# Shaping a nanobody interface with an antirestriction protein

The target was an antirestriction protein from the bacterium Xylella fastidiosa. The site was a mostly helical surface that ran to the end of the chain and mixed nonpolar side chains with polar and acidic ones.

Target sequence: MNTPKNPITVSEVPEGDLGFMLTQLREDLIIRSESVICIWMRRLCKHYSGALWHYYRLSNGGFYMAPDLDELLEIQVDGNGFNGKMSADAAGIVATLFGLNHLVTEVAERDAVEVLIKRHELLYEFAIGHPEATAIFDAID

Starting nanobody (VHH) sequence: QLQLVESGGGLVQAGGSMRLSCAASRNVFFYEMGWHRQAPGKQRELVAKIFYLKTDYADSVKGRFTISRDNTKNTVYLQMNSLKVEDTAVYYCAAILPPSGRTYWGQGTQVTVSS

Backbone model:
């Protein structure tokens, strides 16, 4: 297997770590980001009916959210015609990428936009090494 | 699928300025966006690219050309200042998704710099 040098590791953020997202985004954008990412999941996955979500911390400084589901999710992306199955983990990465991109188009302040762009880039870098990278990048292409 | 349409080219006098636009049919934030050019009888060459907050330029255009984008309009720009006759070429917009290498090209816009 081709493994990138200095691979990016991932760990689940414990439920008790209430300050994690303040390290990632400006406080007023945290609630909005959760909302937008969930909206994107519902848009991407027609059979999605809700789940508990977890935050994941990346060793490069990024994050994503993913639902706590064990089944493969059917993901359909209207804009590019992607239709395929992936784990809830991969689907969460896709939803987070789309959600962060959505927020970039909404926010006027340059400083806040640059933070969003950086979080997106860090997640993008992680996704390159993900076991389901092909599906993830086909979904966002 | 992804469609790229360049505009803004034309005839300009040496020393002048011109701005090219590349309109994308959908969001291109995930892509490395670039401008390439091809002069008659020459190979297509990279002029400028932008990926996230990082930009890069060919040595021949540094300090004269600026790539930028407006994510709300799905549009990438090339501001060209201090134009030289050597900048005469067809300019192409490109979008590349780096992991797959898949590349989308526009049809090109002619830039002609007269002395």
């Amino acid at each position: 297997m081709n493994t990138p040098k200095n691979p990016i590791t991932v760990s689940e953020v414990p439920e008790g770590d209430l300050g994690f997202m303040l390290t990632q985004l400006r406080e007023d954008l945290i609630i909005r980001s959760e909302s937008v990412i969930c909206i994107w999941m519902r848009r991407l996955c027609k059979h999605y009916s809700g789940a508990l979500w977890h935050y994941y911390r990346l060793s490069n400084g990024g994050f994503y959210m993913a639902p706590d589901l064990d089944e493969l999710l059917e993901i359909q992306v209207d804009g590019n015609g992607f239709n395929g199955k992936m784990s809830a983990d991969a689907a969460g990465i896709v939803a987070t990428l789309f959600g962060l991109n959505h927020l970039v188009t909404e926010v006027a302040e340059r400083d806040a936009v640059e933070v969003l762009i950086k979080r997106h880039e860090l997640l993008y870098e992680f996704a390159i090494g993900h076991p389901e990278a092909t599906a993830i990048f086909d979904a966002i292409d | 699928q992804l469609q790229l349409v360049e505009s803004g080219g034309g005839l300009v006098q040496a020393g002048g300025s011109m701005r090219l636009s590349c309109a994308a049919s959908r969001n291109v934030f995930f892509y490395e966006m670039g401008w390439h050019r091809q002069a008659p009888g020459k190979q297509r060459e990279l002029v400028a690219k932008i990926f996230y907050l990082k930009t890069d330029y060919a040595d021949s255009v540094k300090g004269r050309f600026t790539i930028s984008r407006d994510n709300t309009k799905n549009t990438v720009y090339l501001q060209m200042n201090s134009l030289k006759v050597e900048d005469t070429a067809v300019y192409y917009c490109a979008a590349i998704l780096p992991p797959s290498g898949r590349t989308y090209w526009g049809q090109g816009t002619q830039v002609t710099v007269s002395s």

All structures and binding outcomes here were predicted by computation rather than measured. Residues are numbered sequentially along each chain, not by an antibody scheme. Each candidate was built from, and compared with, the best design so far, called the baseline.

## The three loops on the helical face

The first candidate combined F29K in CDR1 with L97W in CDR3. Predicted binding was greatly diminished. The binder's Phe29 had rested on target Asn101, Ile117 and His120, and its Leu97 on target Phe137 and Asp141, but the candidate could not be placed reliably. A buried lysine charge or an oversized tryptophan could have been responsible.

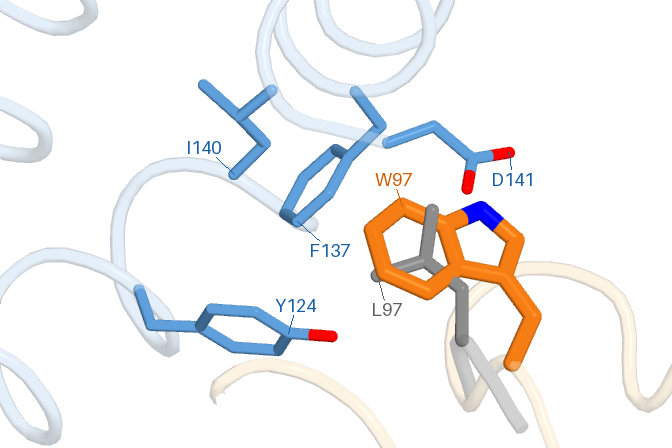
L97W beside target Tyr124, Phe137, Ile140 and Asp141, with the old side chain gray, the new one orange and target residues blue. In every panel, a dashed line is a polar contact in that particular model; the description keeps to bonds found in a majority of the models.

Binding after F30M, Y52M and L97I was predicted to be reduced. Met30 lacked the phenylalanine's contact with target His120, while Met52, in CDR2, gave up a hydrogen bond to that histidine and packing against target Ile117. Ile97 additionally reached target Ile140. Flexible methionines may have filled the site less well than rings, although the effects were not separated.

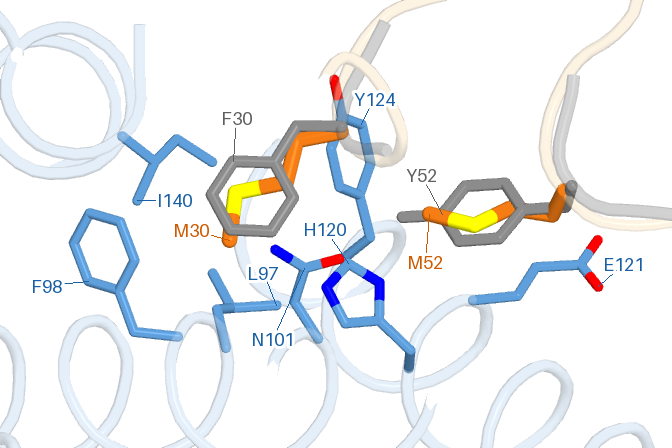
F30M and Y52M among target residues including Asn101, His120, Glu121 and Tyr124.

When Y31A and L53F were assessed together, the modelled binder fell far below the baseline. Its Tyr31 had hydrogen-bonded to target Asp141, and its Leu53 had lain against target Glu114 and Ile117. No dependable arrangement emerged afterward. Alanine could not supply that hydrogen bond, and phenylalanine may have crowded the helix.

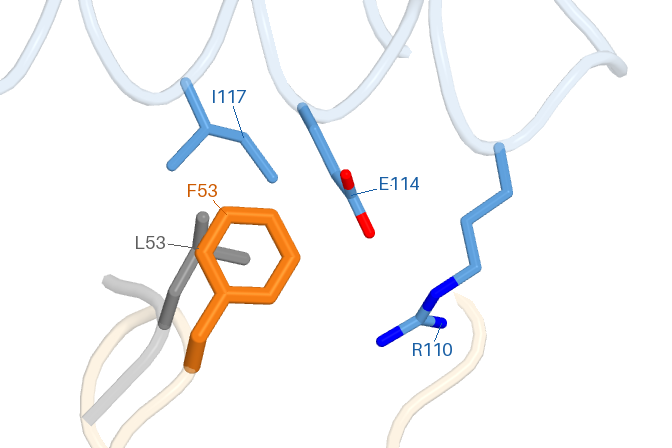
L53F near target Arg110, Glu114 and Ile117.

Next, Y52A was examined alone. Predicted binding was diminished by it. The binder's Tyr52 had spanned target Ile117, His120, Glu121 and Tyr124 and hydrogen-bonded to the histidine, whereas alanine reached only the glutamate. The broad ring and its hydroxyl appeared well suited to this partly polar surface.

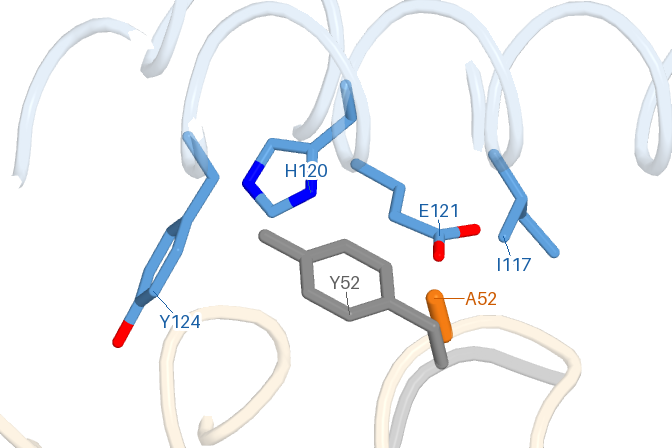
Y52A facing target Ile117, His120, Glu121 and Tyr124.

Binding after the CDR3 mutations P99W, G101D and R102H was computed to be weaker. Trp99 kept the proline's contacts with target Ile128 and Phe137 but exchanged Tyr124 for Ala133 and Thr134. Binder position 101 made no lasting contact in either form, and His102 lost the arginine's salt bridge to target Asp141. The binder's Tyr104 also lost its hydrogen bond to that aspartate, so the polar losses may have outweighed the new packing.

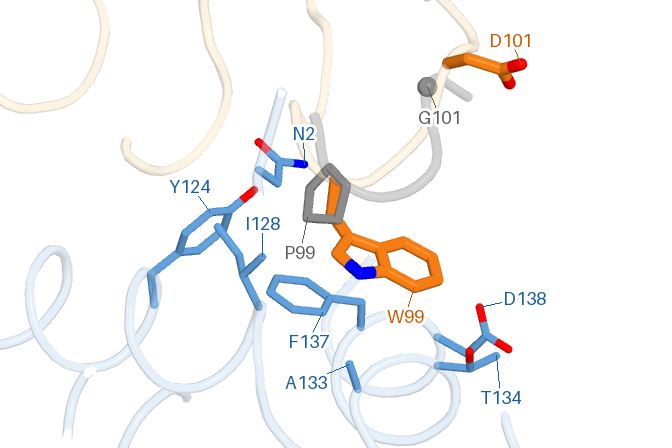
P99W and G101D with target residues including Ile128, Ala133, Thr134 and Phe137.

## CDR2 and the region around target Tyr124

With F51R, the binder was predicted to outperform the baseline. Phe51 had leaned on target Tyr124, and arginine preserved that contact while adding a salt bridge to target Glu125. Its long stem and charged tip plausibly suited an aromatic residue next to an acid. Elsewhere, the binder's Ser100 gained a hydrogen bond to target Asp141, while its Phe30 lost some contacts. F51R was carried forward.

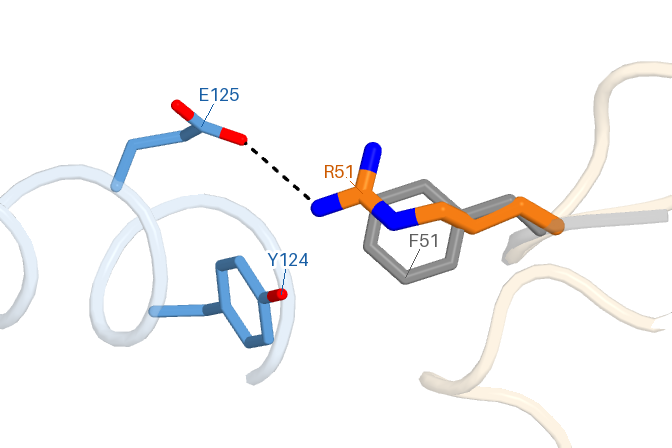
F51R beside target Tyr124 and Glu125.

The following candidate paired Y52R with Y104H. Expected binding was sharply diminished. The binder's Tyr52 had hydrogen-bonded to target His120 and its Tyr104 to target Asp141, both providing packing as well. Without them, no convincing complex was obtained, so the damage could not be traced to either mutation.

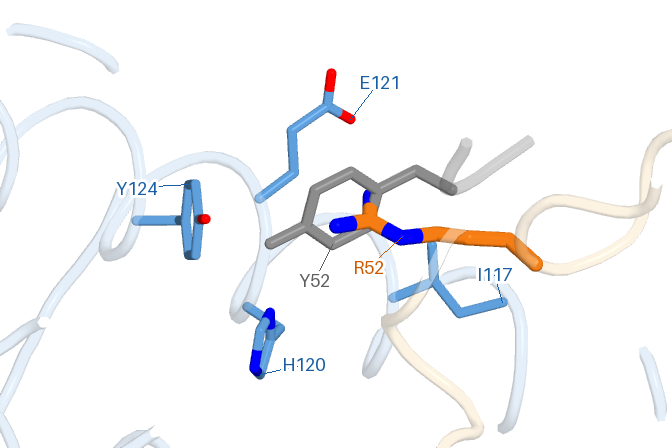
Y52R with target Ile117, His120, Glu121 and Tyr124.

## CDR3 and the target's C-terminal end

Predicted binding after L97F was essentially unchanged. In this baseline, the binder's Leu97 touched target Tyr124 and Asp141, whereas phenylalanine met target Phe137, Ile140 and Asp141. One hydrophobic arrangement seemed to replace another of similar worth, and leucine was retained.

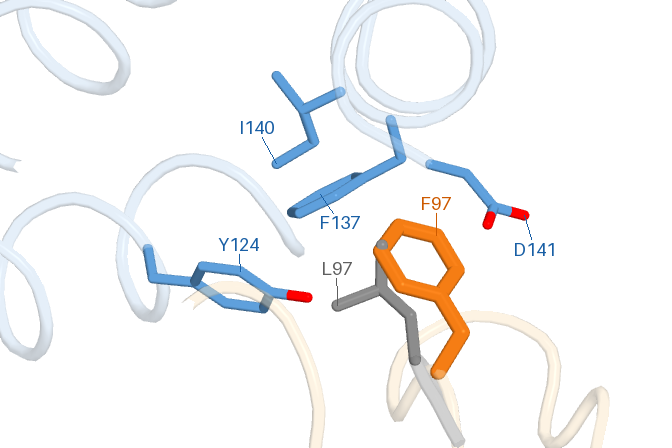
L97F among target Tyr124, Phe137, Ile140 and Asp141.

On assessment of P99F, the modelled binder underperformed the baseline. Its Pro99 had touched target Tyr124 and Phe137. Phenylalanine left the tyrosine and spread across target Ile128, Ala133, Thr134 and Phe137. Wider coverage did not help, perhaps because, as with tryptophan, this position no longer engaged target Tyr124.

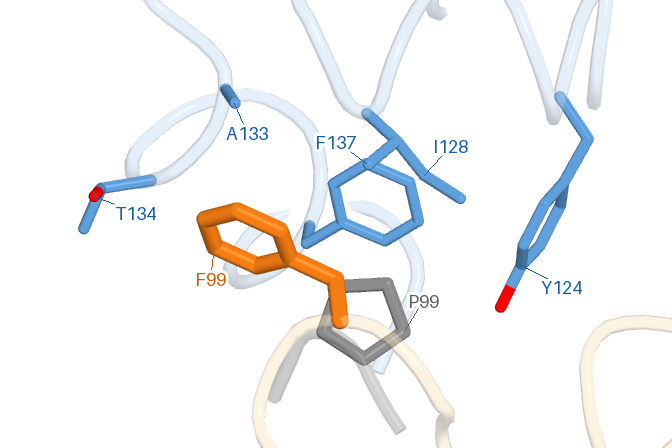
P99F with target Tyr124, Ile128, Ala133, Thr134 and Phe137.

K54T and L97H were then examined together. Predicted binding was greatly diminished. The binder's Lys54, originally paired with target Glu121, had no persistent contact in this baseline, and neither did threonine. His97 left target Tyr124, touched Phe137 and hydrogen-bonded to Asp141. Burying a polar ring may have cost more than that bond repaid, but removing a positive charge near an acidic surface could also have mattered.

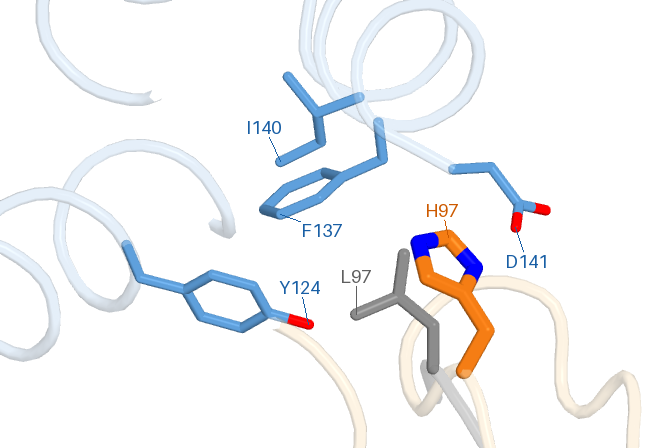
L97H beside target Tyr124, Phe137, Ile140 and Asp141.

## The central helix and its flanks

Binding after F30V, T55I and L97F was predicted to improve. The binder's Phe30 had pressed against target His120 and Ile140, which valine only grazed. Its position 55 had no stable target contact before or after, and its Phe97 again met target Phe137, Ile140 and Asp141. The contacts did not explain the gain, particularly as L97F alone had been neutral. All three mutations entered the baseline.

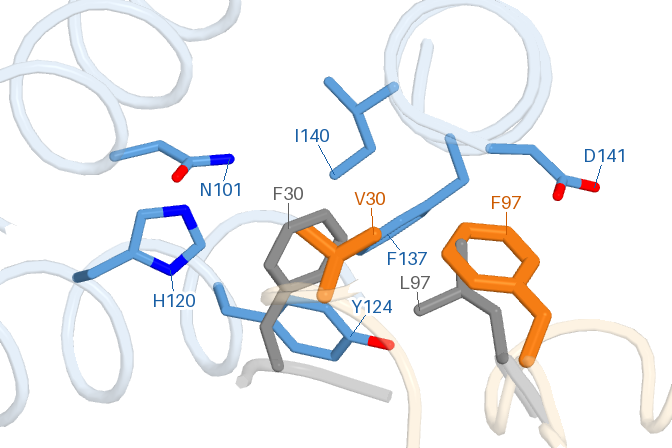
L97F and F30V with target residues including His120, Phe137, Ile140 and Asp141.

With L53V, the binder was predicted to underperform the baseline. Leucine had reached target Glu114 and Ile117, whereas valine merely brushed the isoleucine. Although also nonpolar, valine was probably too short to bridge the gap to the helix.

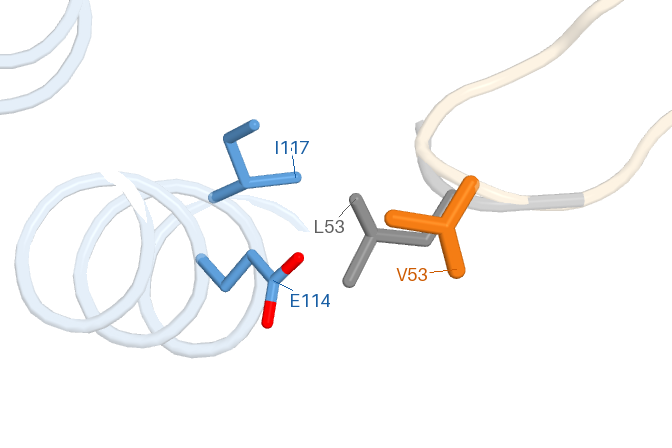
L53V opposite target Glu114 and Ile117.

F29Q was examined on its own, and computed binding fell steeply. The binder's Phe29 had nestled among target Asn101, Val104, Ile117 and His120, and with glutamine no trustworthy placement was found. Consistent with the earlier lysine-containing candidate, this suggested that the patch needed a hydrophobic partner.

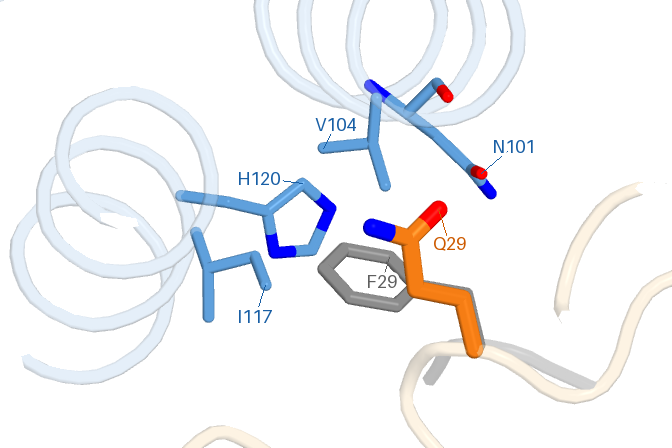
F29Q, with the variant laid onto the earlier design's pose, beside target Asn101, Val104, Ile117 and His120.

Predicted binding after F97L and R102Q was about the same. Leu97 exchanged target Ile140 for Tyr124 while keeping Phe137 and Asp141. Gln102 only skimmed target Asp141, losing the salt bridge, but the binder's Tyr104 regained a hydrogen bond there and may have compensated. Neither mutation was kept.

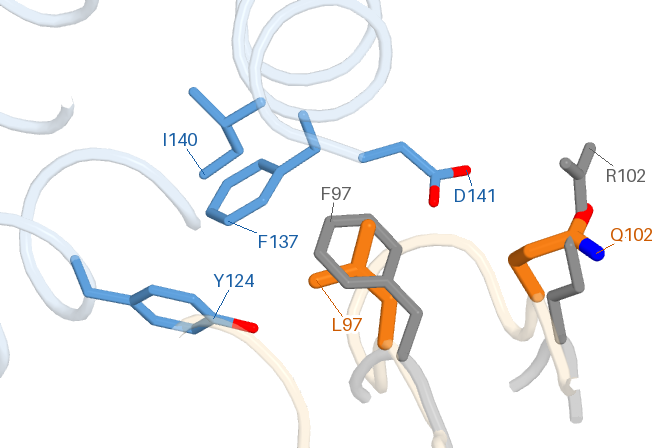
F97L and R102Q near target Tyr124, Phe137, Ile140 and Asp141.

When F29L and P99Y were assessed, the modelled binder outperformed the baseline. Leu29 lost target Val104 but still lay against Asn101, Ile117 and His120. Tyr99 covered target Ile128, Ala133 and Phe137, and a backbone hydrogen bond to target Tyr124 replaced the proline's packing there. Extending the contact surface without abandoning that tyrosine may have helped, though neither mutation was tested alone. Both were carried forward.

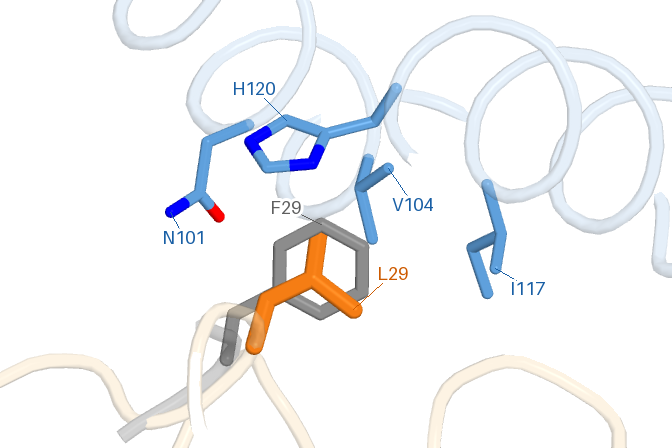
F29L among target Asn101, Val104, Ile117 and His120.

Another candidate brought together N27Y, L53Y and R102T. Predicted binding was severely diminished. The binder's Asn27 had hydrogen-bonded to target Asn101, its Leu53 had met target Glu114 and Ile117, and its Arg102 had by now only lightly touched target Asp141. None of the replacements held a consistent contact, and the nanobody shifted on the target, possibly because the larger tyrosines did not fit.

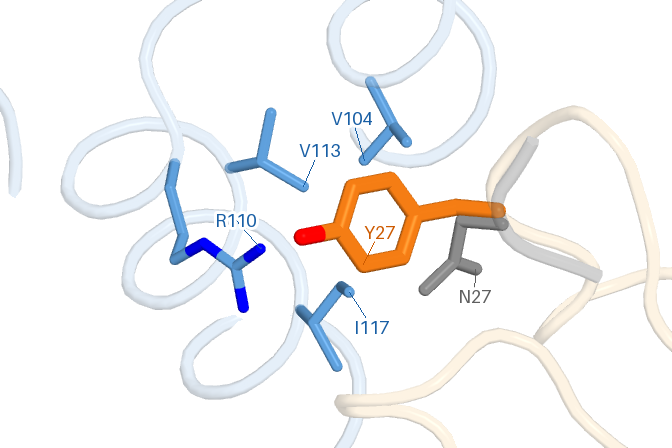
N27Y, with the old binder laid onto the new pose, near target Val104, Arg110, Val113 and Ile117.

Binding after Y99I was predicted to be reduced. Isoleucine kept the backbone hydrogen bond to target Tyr124 and the packing against target Ile128 and Phe137, but no longer reached Ala133. The tyrosine side chain therefore seemed to contribute something beyond the backbone bond, probably through its greater reach.

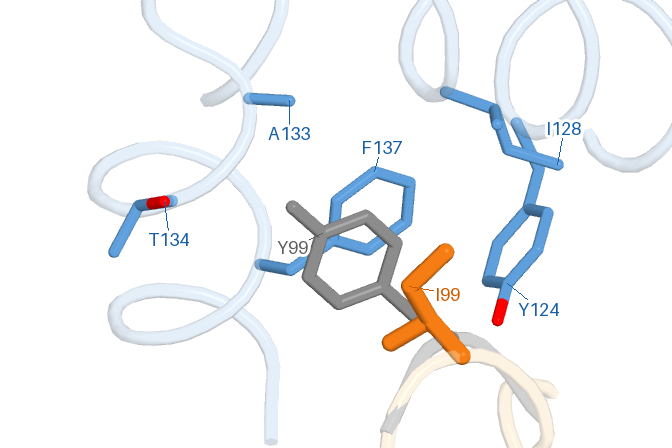
Y99I with target Tyr124, Ile128, Ala133, Thr134 and Phe137.

## The interface as a whole

The best design overall carried F29L, F30V, F51R, T55I, L97F and P99Y, and its predicted binding was far better than that of the starting nanobody.

Final sequence: QLQLVESGGGLVQAGGSMRLSCAASRNVLVYEMGWHRQAPGKQRELVAKIRYLKIDYADSVKGRFTISRDNTKNTVYLQMNSLKVEDTAVYYCAAIFPYSGRTYWGQGTQVTVSS

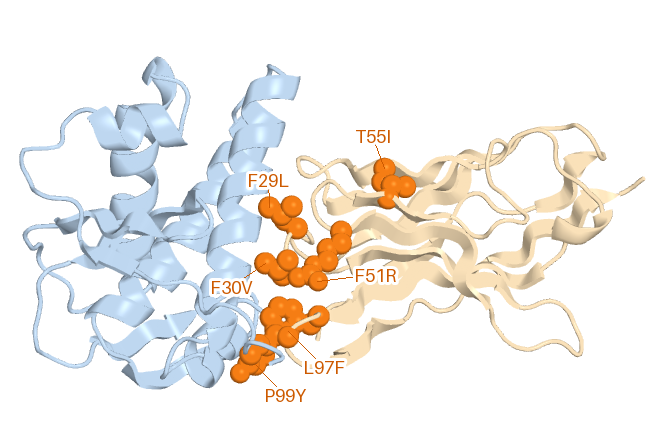
The final complex, with the target pale blue, the binder pale orange and side chains that differ from the start as orange spheres.

Around target Ile117 and His120, the predictions favored a binder with hydrophobic leucine or phenylalanine at 29, tyrosine at 52 and leucine at 53. Position 30 did not need a ring. Arginine at 51 helped when introduced, apparently by pairing with target Glu125, although that bridge was not among the final contacts.

Toward the target's C-terminus, they favored leucine or phenylalanine at binder position 97 and, in combination with Leu29, a tyrosine at 99 that reached target Ala133 while its backbone held target Tyr124. The binder's Tyr31 and Tyr104 supplied hydrogen bonds to target Asp141, where a salt bridge appeared dispensable.

The predictions argued against polar side chains at binder position 29, removal of the ring at 52, shortening at 53, and bulk at 99 that sacrificed contact with target Tyr124. Aromatic residues at binder position 53 and histidine or tryptophan at 97 also looked best avoided, though that evidence came only from combined mutations.